Scientist: The target is a MOSC domain-containing protein from Sphingomonadales.

Target sequence: MTGRLLGIARHARPRAPMETVDRVSVTRPLGIQGDHRGAVKPGGRGRRQVTVITRAAWETAMAVLGANELHWSVRRANLLVDGIELPKEPGARLCFAGGVVLEVTGECDPCSRMDDIAPGLMQALTPDWRGGINTRVLAEGDLAIGDEVRIELA

Starting minibinder: GPNFDFDFSGVELAEDINSPEFLRELRRVARRNIARILREQDLTPEEMEEMLLWFASLFADDQGLSVDFEDHIYEVAEQELRKLLQ

Co-folded model of the target and the binder:
């Protein structure tokens, strides 16, 4: 099963709006270039370097809200993918055409801050891992919009 | 660079992240760690920002809090830092 990378977002500082870009480099110590959250901190395990959501999950959340005009980047996830189901098993891998491999570490669960964006957004994102997944970088490379992505189970 | 050896021992967060109890405990942990680090090290403004970023990331991971909450933890820690510098 092969999907596609539809979006890339990052933010350089806490509370900054997510910036969308068409391509980016990914490294193990830093995650997505320009994303402050992806860097492995001393004493940390780097389990939450890159967050991923699907177009299907985002559209489902928007349908639940009845608010179909919010850009996916307000979820504050790094990557938007389409054409695959995200694995829920830690250790599964997302393998991108540009060499990047991301290992699933767990659910990227929403918190109540999502309701500051739109009333009910947290609840719309909560079922069935609609909020996405956390990953760590296993293999470095480049990401570009349109790249193929495939799942490798652990 | 500086070493931010944070101490998260004894932290008991309330289940509701919007509760006054949760915020009070978060402030207490942030203030305790920041005050200790400031007594032990002479930090530049850039190093202080780095301390806040590391605190937010490591605390959230340690307590199993959503990545969505990291910016809020940063904000709380920043407020405690400001109080300590005044």
């Amino acid at each position: 099963m092969t999907g596609r990378l539809l979006g890339i977002a990052r933010h350089a500082r806490p509370r900054a709006p997510m910036e969308t870009v068409d391509r980016v480099s990914v490294t193990r110590p830093l995650g997505i270039q320009g994303d402050h959250r992806g860097a492995v901190k001393p004493g940390g395990r780097g389990r939450r370097q890159v967050t991923v959501i699907t177009r299907a999950a985002w559209e489902t959340a928007m349908a639940v809200l009845g608010a179909n005009e919010l850009h996916w980047s307000v979820r504050r996830a790094n990557l938007l993918v389409d054409g695959i189901e995200l694995p829920k098993e830690p250790g599964a891998r997302l393998c991108f055409a540009g060499g990047v491999v991301l290992e699933v570490t767990g659910e990227c669960d929403p918190c109540s801050r999502m309701d500051d964006i739109a009333p009910g957004l947290m609840q719309a994102l909560t079922p069935d891992w609609r909020g996405g997944i956390n990953t760590r970088v296993l293999a470095e490379g480049d990401l570009a919009i349109g790249d193929e992505v495939r799942i490798e189970l652990a | 660079g500086p070493n931010f050896d944070f101490d998260f021992s004894g932290v008991e967060l309330a289940e509701d992240i919007n509760s006054p109890e949760f915020l009070r405990e978060l402030r207490r942990v942030a203030r305790r760690n920041i005050a200790r680090i400031l007594r032990e090290q002479d930090l530049t403004p850039e190093e202080m920002e780095e301390m806040l970023l590391w605190f937010a990331s490591l605390f959230a991971d340690d307590q199993g809090l959503s990545v969505d909450f990291e910016d809020h933890i940063y904000e709380v820690a920043e407020q405690e830092l400001r109080k300590l510098l005044q």

Colleague: Every structure and binding effect here is predicted, not measured.

Scientist: What does E49K do to the binder?

Colleague: The predicted effect is strongly negative. Glu49, in the binder's second helix, forms a salt bridge with target Arg13, and with lysine there is no reliable model of the complex. Placing a positive charge opposite that arginine probably causes repulsion.

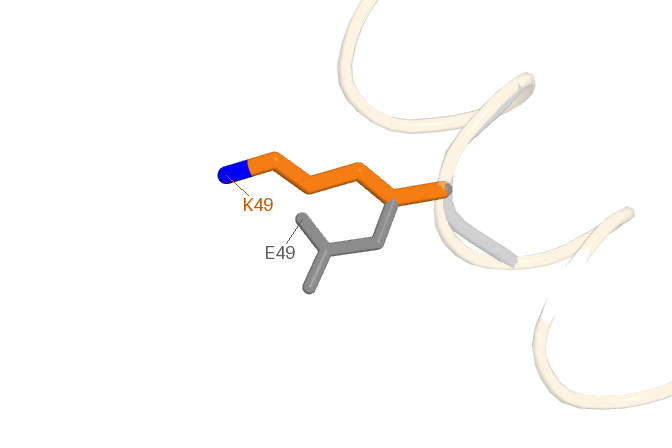
E49K with the old binder overlaid on the new pose, old side chain gray and new orange; target residues, blue elsewhere, are too distant to appear. These views use one predicted model apiece and draw its polar contacts as dashes; the description keeps to bonds found in a majority of the models.

Scientist: And D71Y, in the third helix?

Colleague: It is predicted to be very harmful. The binder's Asp71 rests against target Pro14 and Arg15, hydrogen-bonds to the Arg15 backbone and pairs with Arg76. The mutant cannot be placed with confidence, which suggests a bulky, neutral ring cannot replace that carboxylate.

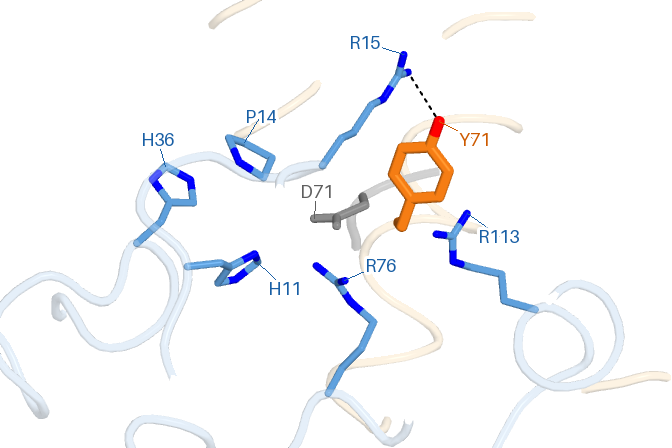
D71Y among target His11, Pro14, Arg15 and Arg76.

Scientist: How does E49D/L65I fare?

Colleague: It is predicted to bind more tightly and becomes the best design so far. Binder Asp49 keeps the bridge to target Arg13, and loop residue Ile65 keeps a backbone hydrogen bond to target Arg48. Elsewhere, the binder's Asp61 and Glu70 gain salt bridges to target Arg45 and Arg37, respectively. That charge pairing may explain the gain, but neither mutation can be credited alone.

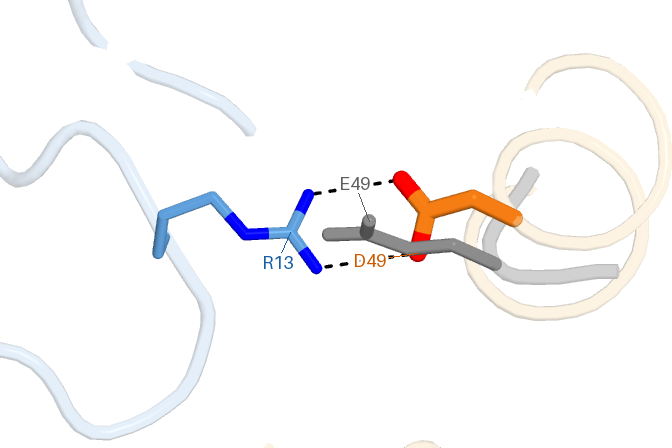
E49D beside target Arg13.

Scientist: What about adding D61E?

Colleague: The predicted effect is positive, and the mutation is carried forward. In the binder's second helix, Glu61 trades the salt bridge with target Arg45 for packing against it and hydrogen bonds to the backbone of Arg45 and Gly46. The extra methylene plausibly lets the carboxylate reach this target loop's backbone.

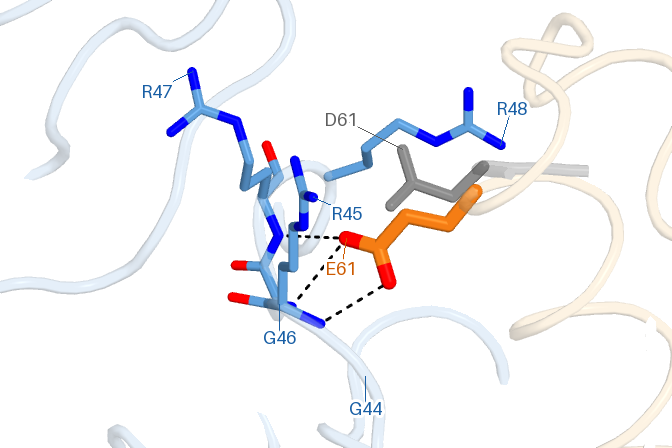
D61E beside the target loop from Gly44 to Arg48.

Scientist: What happens with G64S/E75Q?

Colleague: That is computed to be highly unfavorable, with no trustworthy pose. In the best design so far, loop residue Gly64 grazes target Arg48, while Glu75 in the third helix pairs with target Arg15. Losing that charge or glycine's backbone freedom could be responsible.

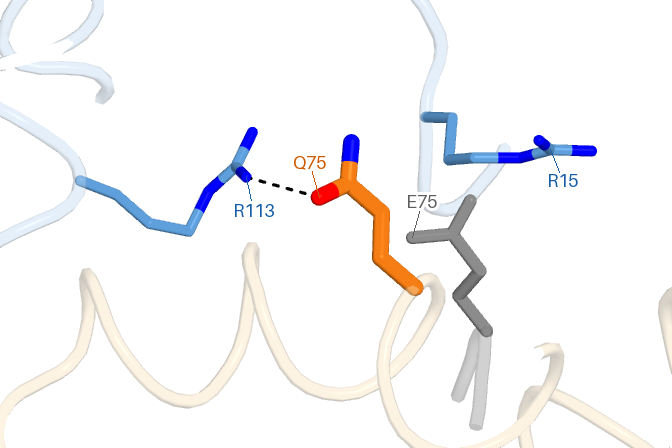
E75Q with target Arg15 and Arg113.

Scientist: And L58F/S66A?

Colleague: This mutant is predicted to bind more weakly. Phe58, in the binder's second helix, keeps contact with target Lys41 and also reaches Gly44. In the binder's loop, however, alanine lacks the hydroxyl that Ser66 offers the backbone of target Asp109. That lost hydrogen bond may matter, though the mutations are not separated.

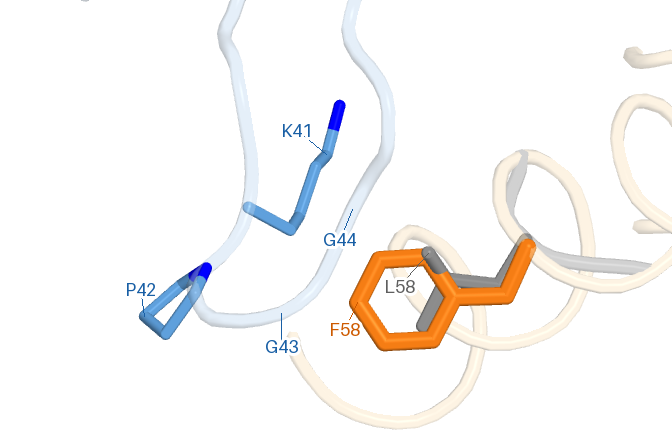
L58F beside target Lys41 through Gly44.

Scientist: What does W54Y/S57T do?

Colleague: It is predicted to be harmless, but brings no clear gain and is not kept. On the binder's second helix, Tyr54 still lies against target Lys41 and Pro42, and Thr57 against Lys41. Similar side chains appear to do the same job.

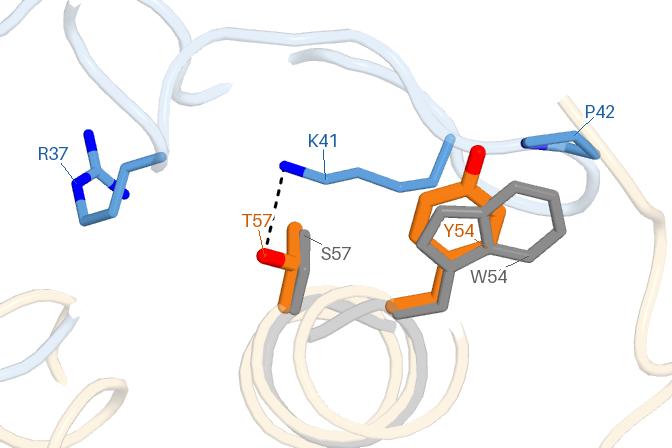
W54Y/S57T with target Arg37, Lys41 and Pro42.

Scientist: How about L53F/I65F?

Colleague: The predicted effect is strongly negative. Binder Phe53, in the second helix, touches target Lys41 as well as Pro14, and Phe65 retains the backbone bond to target Arg48. Farther away, the binder's Ile17 and Asn18 lose their contacts with target Cys111 and Ser112. The larger rings may shift how the binder sits.

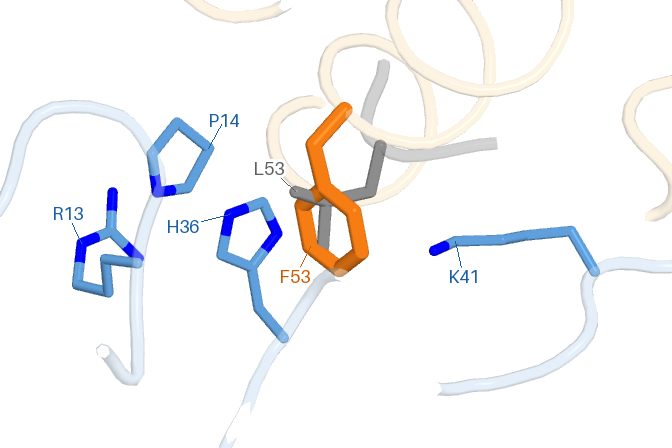
L53F with target Arg13, Pro14, His36 and Lys41.

Scientist: And N18D/L53I?

Colleague: The pair is predicted to be helpful, and both join the best design so far. The binder's loop residue Asp18 keeps the hydrogen bond to target Ser112 and adds a salt bridge to Arg113, while Ile53 sits against target Pro14 as leucine does. The new charge pair is a plausible cause, though isoleucine may contribute.

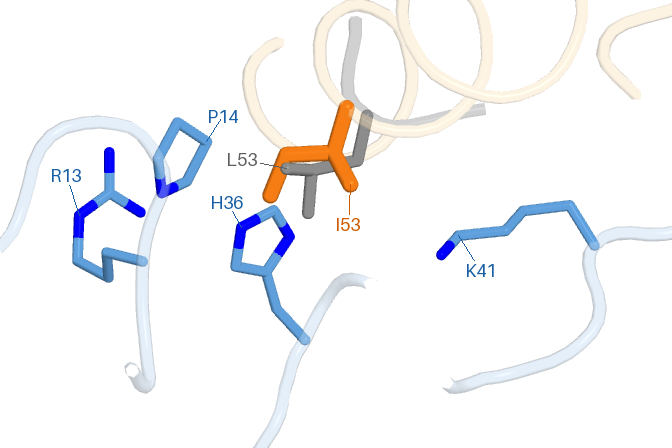
L53I with target Arg13, Pro14, His36 and Lys41.

Scientist: What comes of V67Y?

Colleague: It is computed to be unfavorable. Val67, in the binder's third helix, nestles against target Arg37 and Arg48. Tyrosine also reaches target Thr51 and Cys108, but binder Glu70 loses its packing against Arg37. The site seems to suit a compact side chain, despite the ring's wider reach.

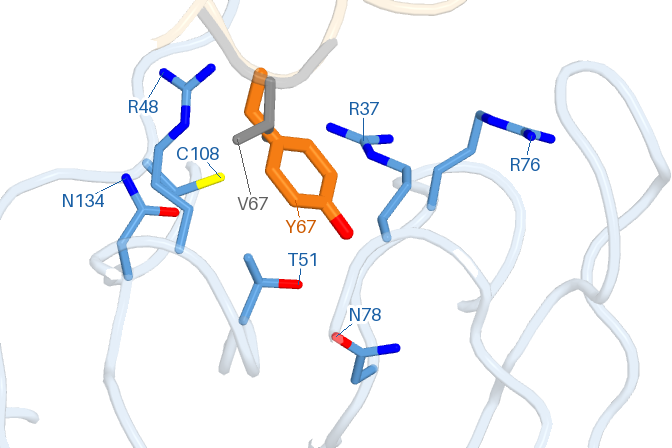
V67Y among target Arg37, Arg48, Thr51 and Cys108.

Scientist: What about H72D, in the same helix?

Colleague: The predicted effect is neutral, so histidine stays. Binder His72 only brushes target Arg113, whereas aspartate forms a salt bridge with it. The contacts do not explain why this brings no benefit.

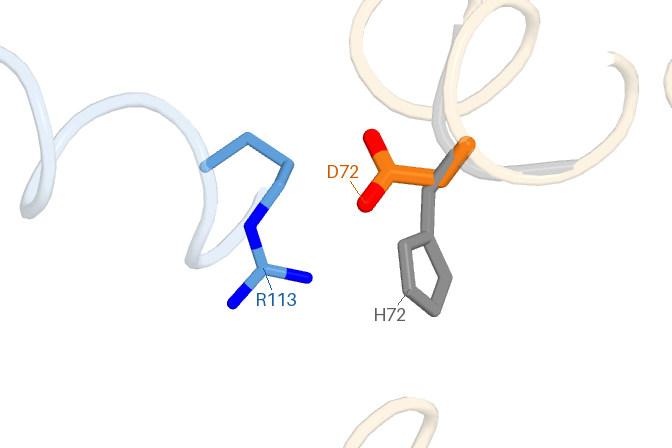
H72D beside target Arg113.

Scientist: How does L58Y/S66M do?

Colleague: It is predicted to bind far more weakly. Binder Tyr58 gains a hydrogen bond to the backbone of target Pro42, but Met66 loses the one to Asp109. Binder Glu61 also loses its bonds to the backbone of target Gly46 and Arg47. Like L58F/S66A, this combines a ring at 58 with loss of the serine, so either could be at fault.

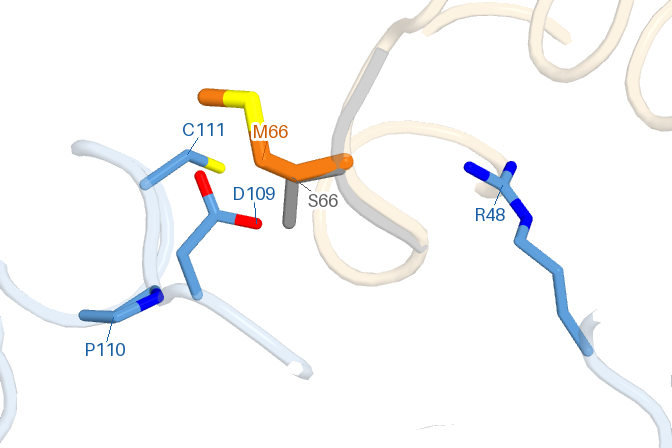
S66M with target Arg48, Asp109, Pro110 and Cys111.

Scientist: And F69Y?

Colleague: Predicted binding is essentially unchanged, and phenylalanine stays. Either ring on the binder's third helix lies against target Cys111 and Arg113, so the hydroxyl seems to add little.

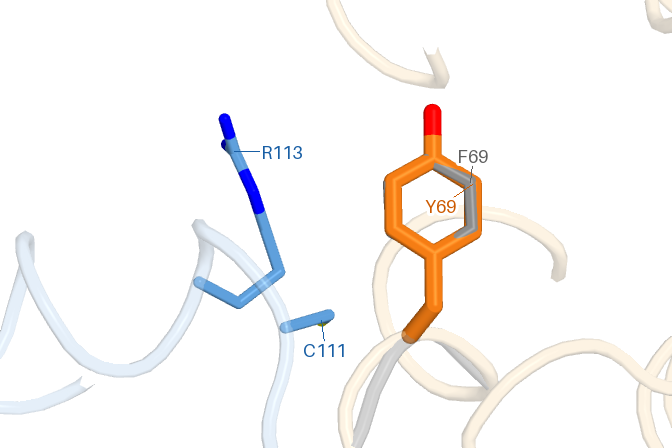
F69Y with target Cys111 and Arg113.

Scientist: What does I65E/D71N do?

Colleague: It is predicted to be very harmful. Binder Glu65 keeps the backbone bond to target Arg48, though binder Glu70 loses its bridge to that arginine. Asn71 retains only the contact with target Pro14, giving up Arg15 and Arg76. Removing the charge at 71 is a likely cause, but it is not isolated here.

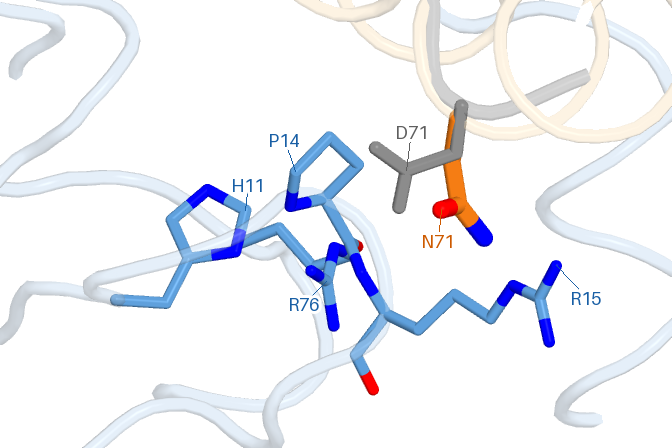
D71N with target His11, Pro14, Arg15 and Arg76.

Scientist: And D49E/D71E?

Colleague: The pair is computed to be neutral and is not kept. Binder Glu71 preserves the bond to the target's Arg15 backbone and the bridge to Arg76, suggesting that charge matters more than length there. Binder Glu49 now only skims target Arg13 and Pro14, so the Arg13 bridge may be dispensable in this setting.

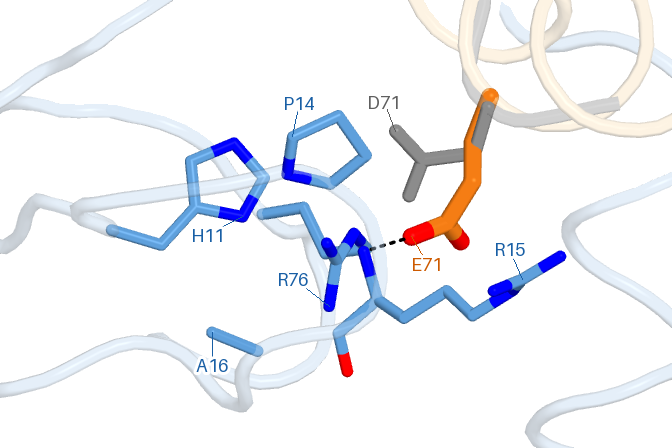
D71E with target Pro14, Arg15, Ala16 and Arg76.

Scientist: What happens with E61Y/I65T?

Colleague: The predicted effect is strongly negative. Binder Tyr61 leans on target Arg47 and Arg48, but lacks glutamate's hydrogen bonds to the backbone of Arg45, Gly46 and Arg47. Binder Thr65 keeps its backbone bond, so position 61 is the likelier cause, although threonine may share the blame.

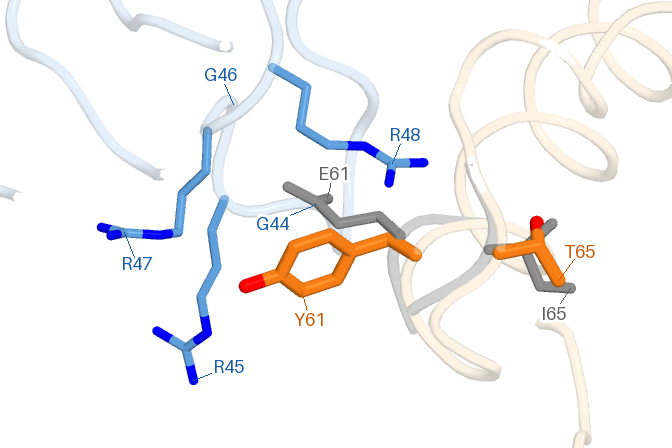
E61Y/I65T beside target Gly44 through Arg48.

Scientist: How about E61I/E75D?

Colleague: That mutant is predicted to bind more weakly. Binder Asp75 still pairs with target Arg15, while Ile61 merely touches target Arg48. A hydrocarbon side chain cannot hydrogen-bond to the target loop, which may account for the decline.

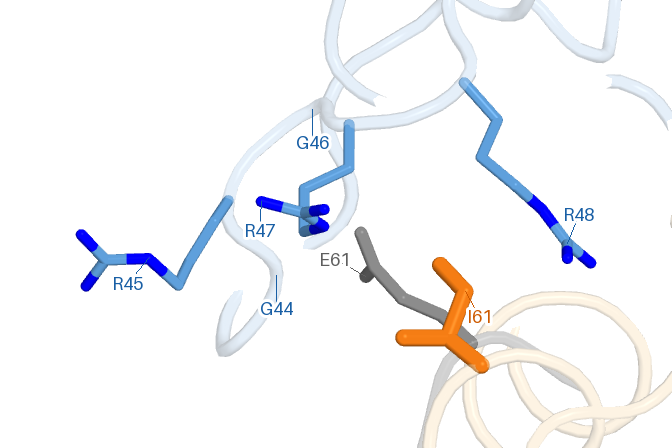
E61I beside target Gly44 through Arg48.

Scientist: Which design is best overall?

Colleague: The one carrying N18D/E49D/L53I/D61E/L65I. It is predicted to bind far more tightly than the start, and its interface is modelled with confidence.

Its sequence: GPNFDFDFSGVELAEDIDSPEFLRELRRVARRNIARILREQDLTPEEMDEMLIWFASLFAEDQGISVDFEDHIYEVAEQELRKLLQ

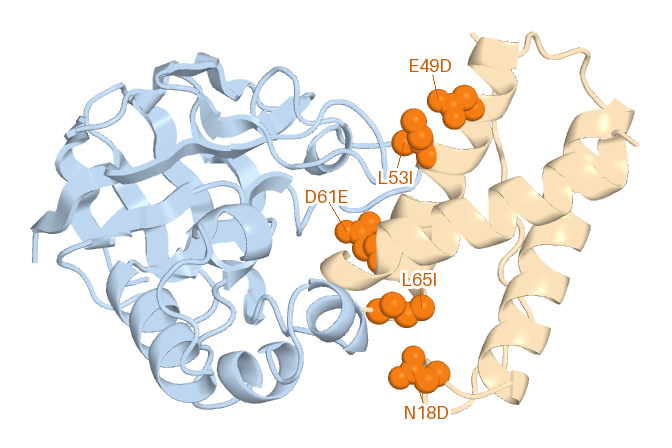
The final complex, target pale blue and binder pale orange, with side chains that differ from the start as orange spheres.

Scientist: So what does this target want from a binder?

Colleague: The predictions favor well-placed acids facing its arginine-rich surface. Binder position 71 suits aspartate or glutamate, to engage target Arg76 and the Arg15 backbone. Position 61 suits glutamate, which reaches the target backbone from Arg45 to Arg47. The binder's Asp18, Asp49, Asp68 and Glu70 pair with target Arg113, Arg13, Arg75 and Arg48, respectively, and its Glu75 and Glu78 with Arg15.

Around those charges, the favored binder has aliphatic Ile53, Leu58, Ile65 and Val67, a small hydrogen-bonding Ser66, and aromatic rings at 54 and 69, where tyrosine is also tolerated.

The predictions argue against lysine at 49 and tyrosine at 67 or 71. From paired mutations, and so less certainly, they also discourage removing the acid at 61, 71 or 75, replacing Gly64 or Ser66, and putting rings at 53, 58 or 65. An added contact is no guarantee of tighter predicted binding, especially when existing ones are lost.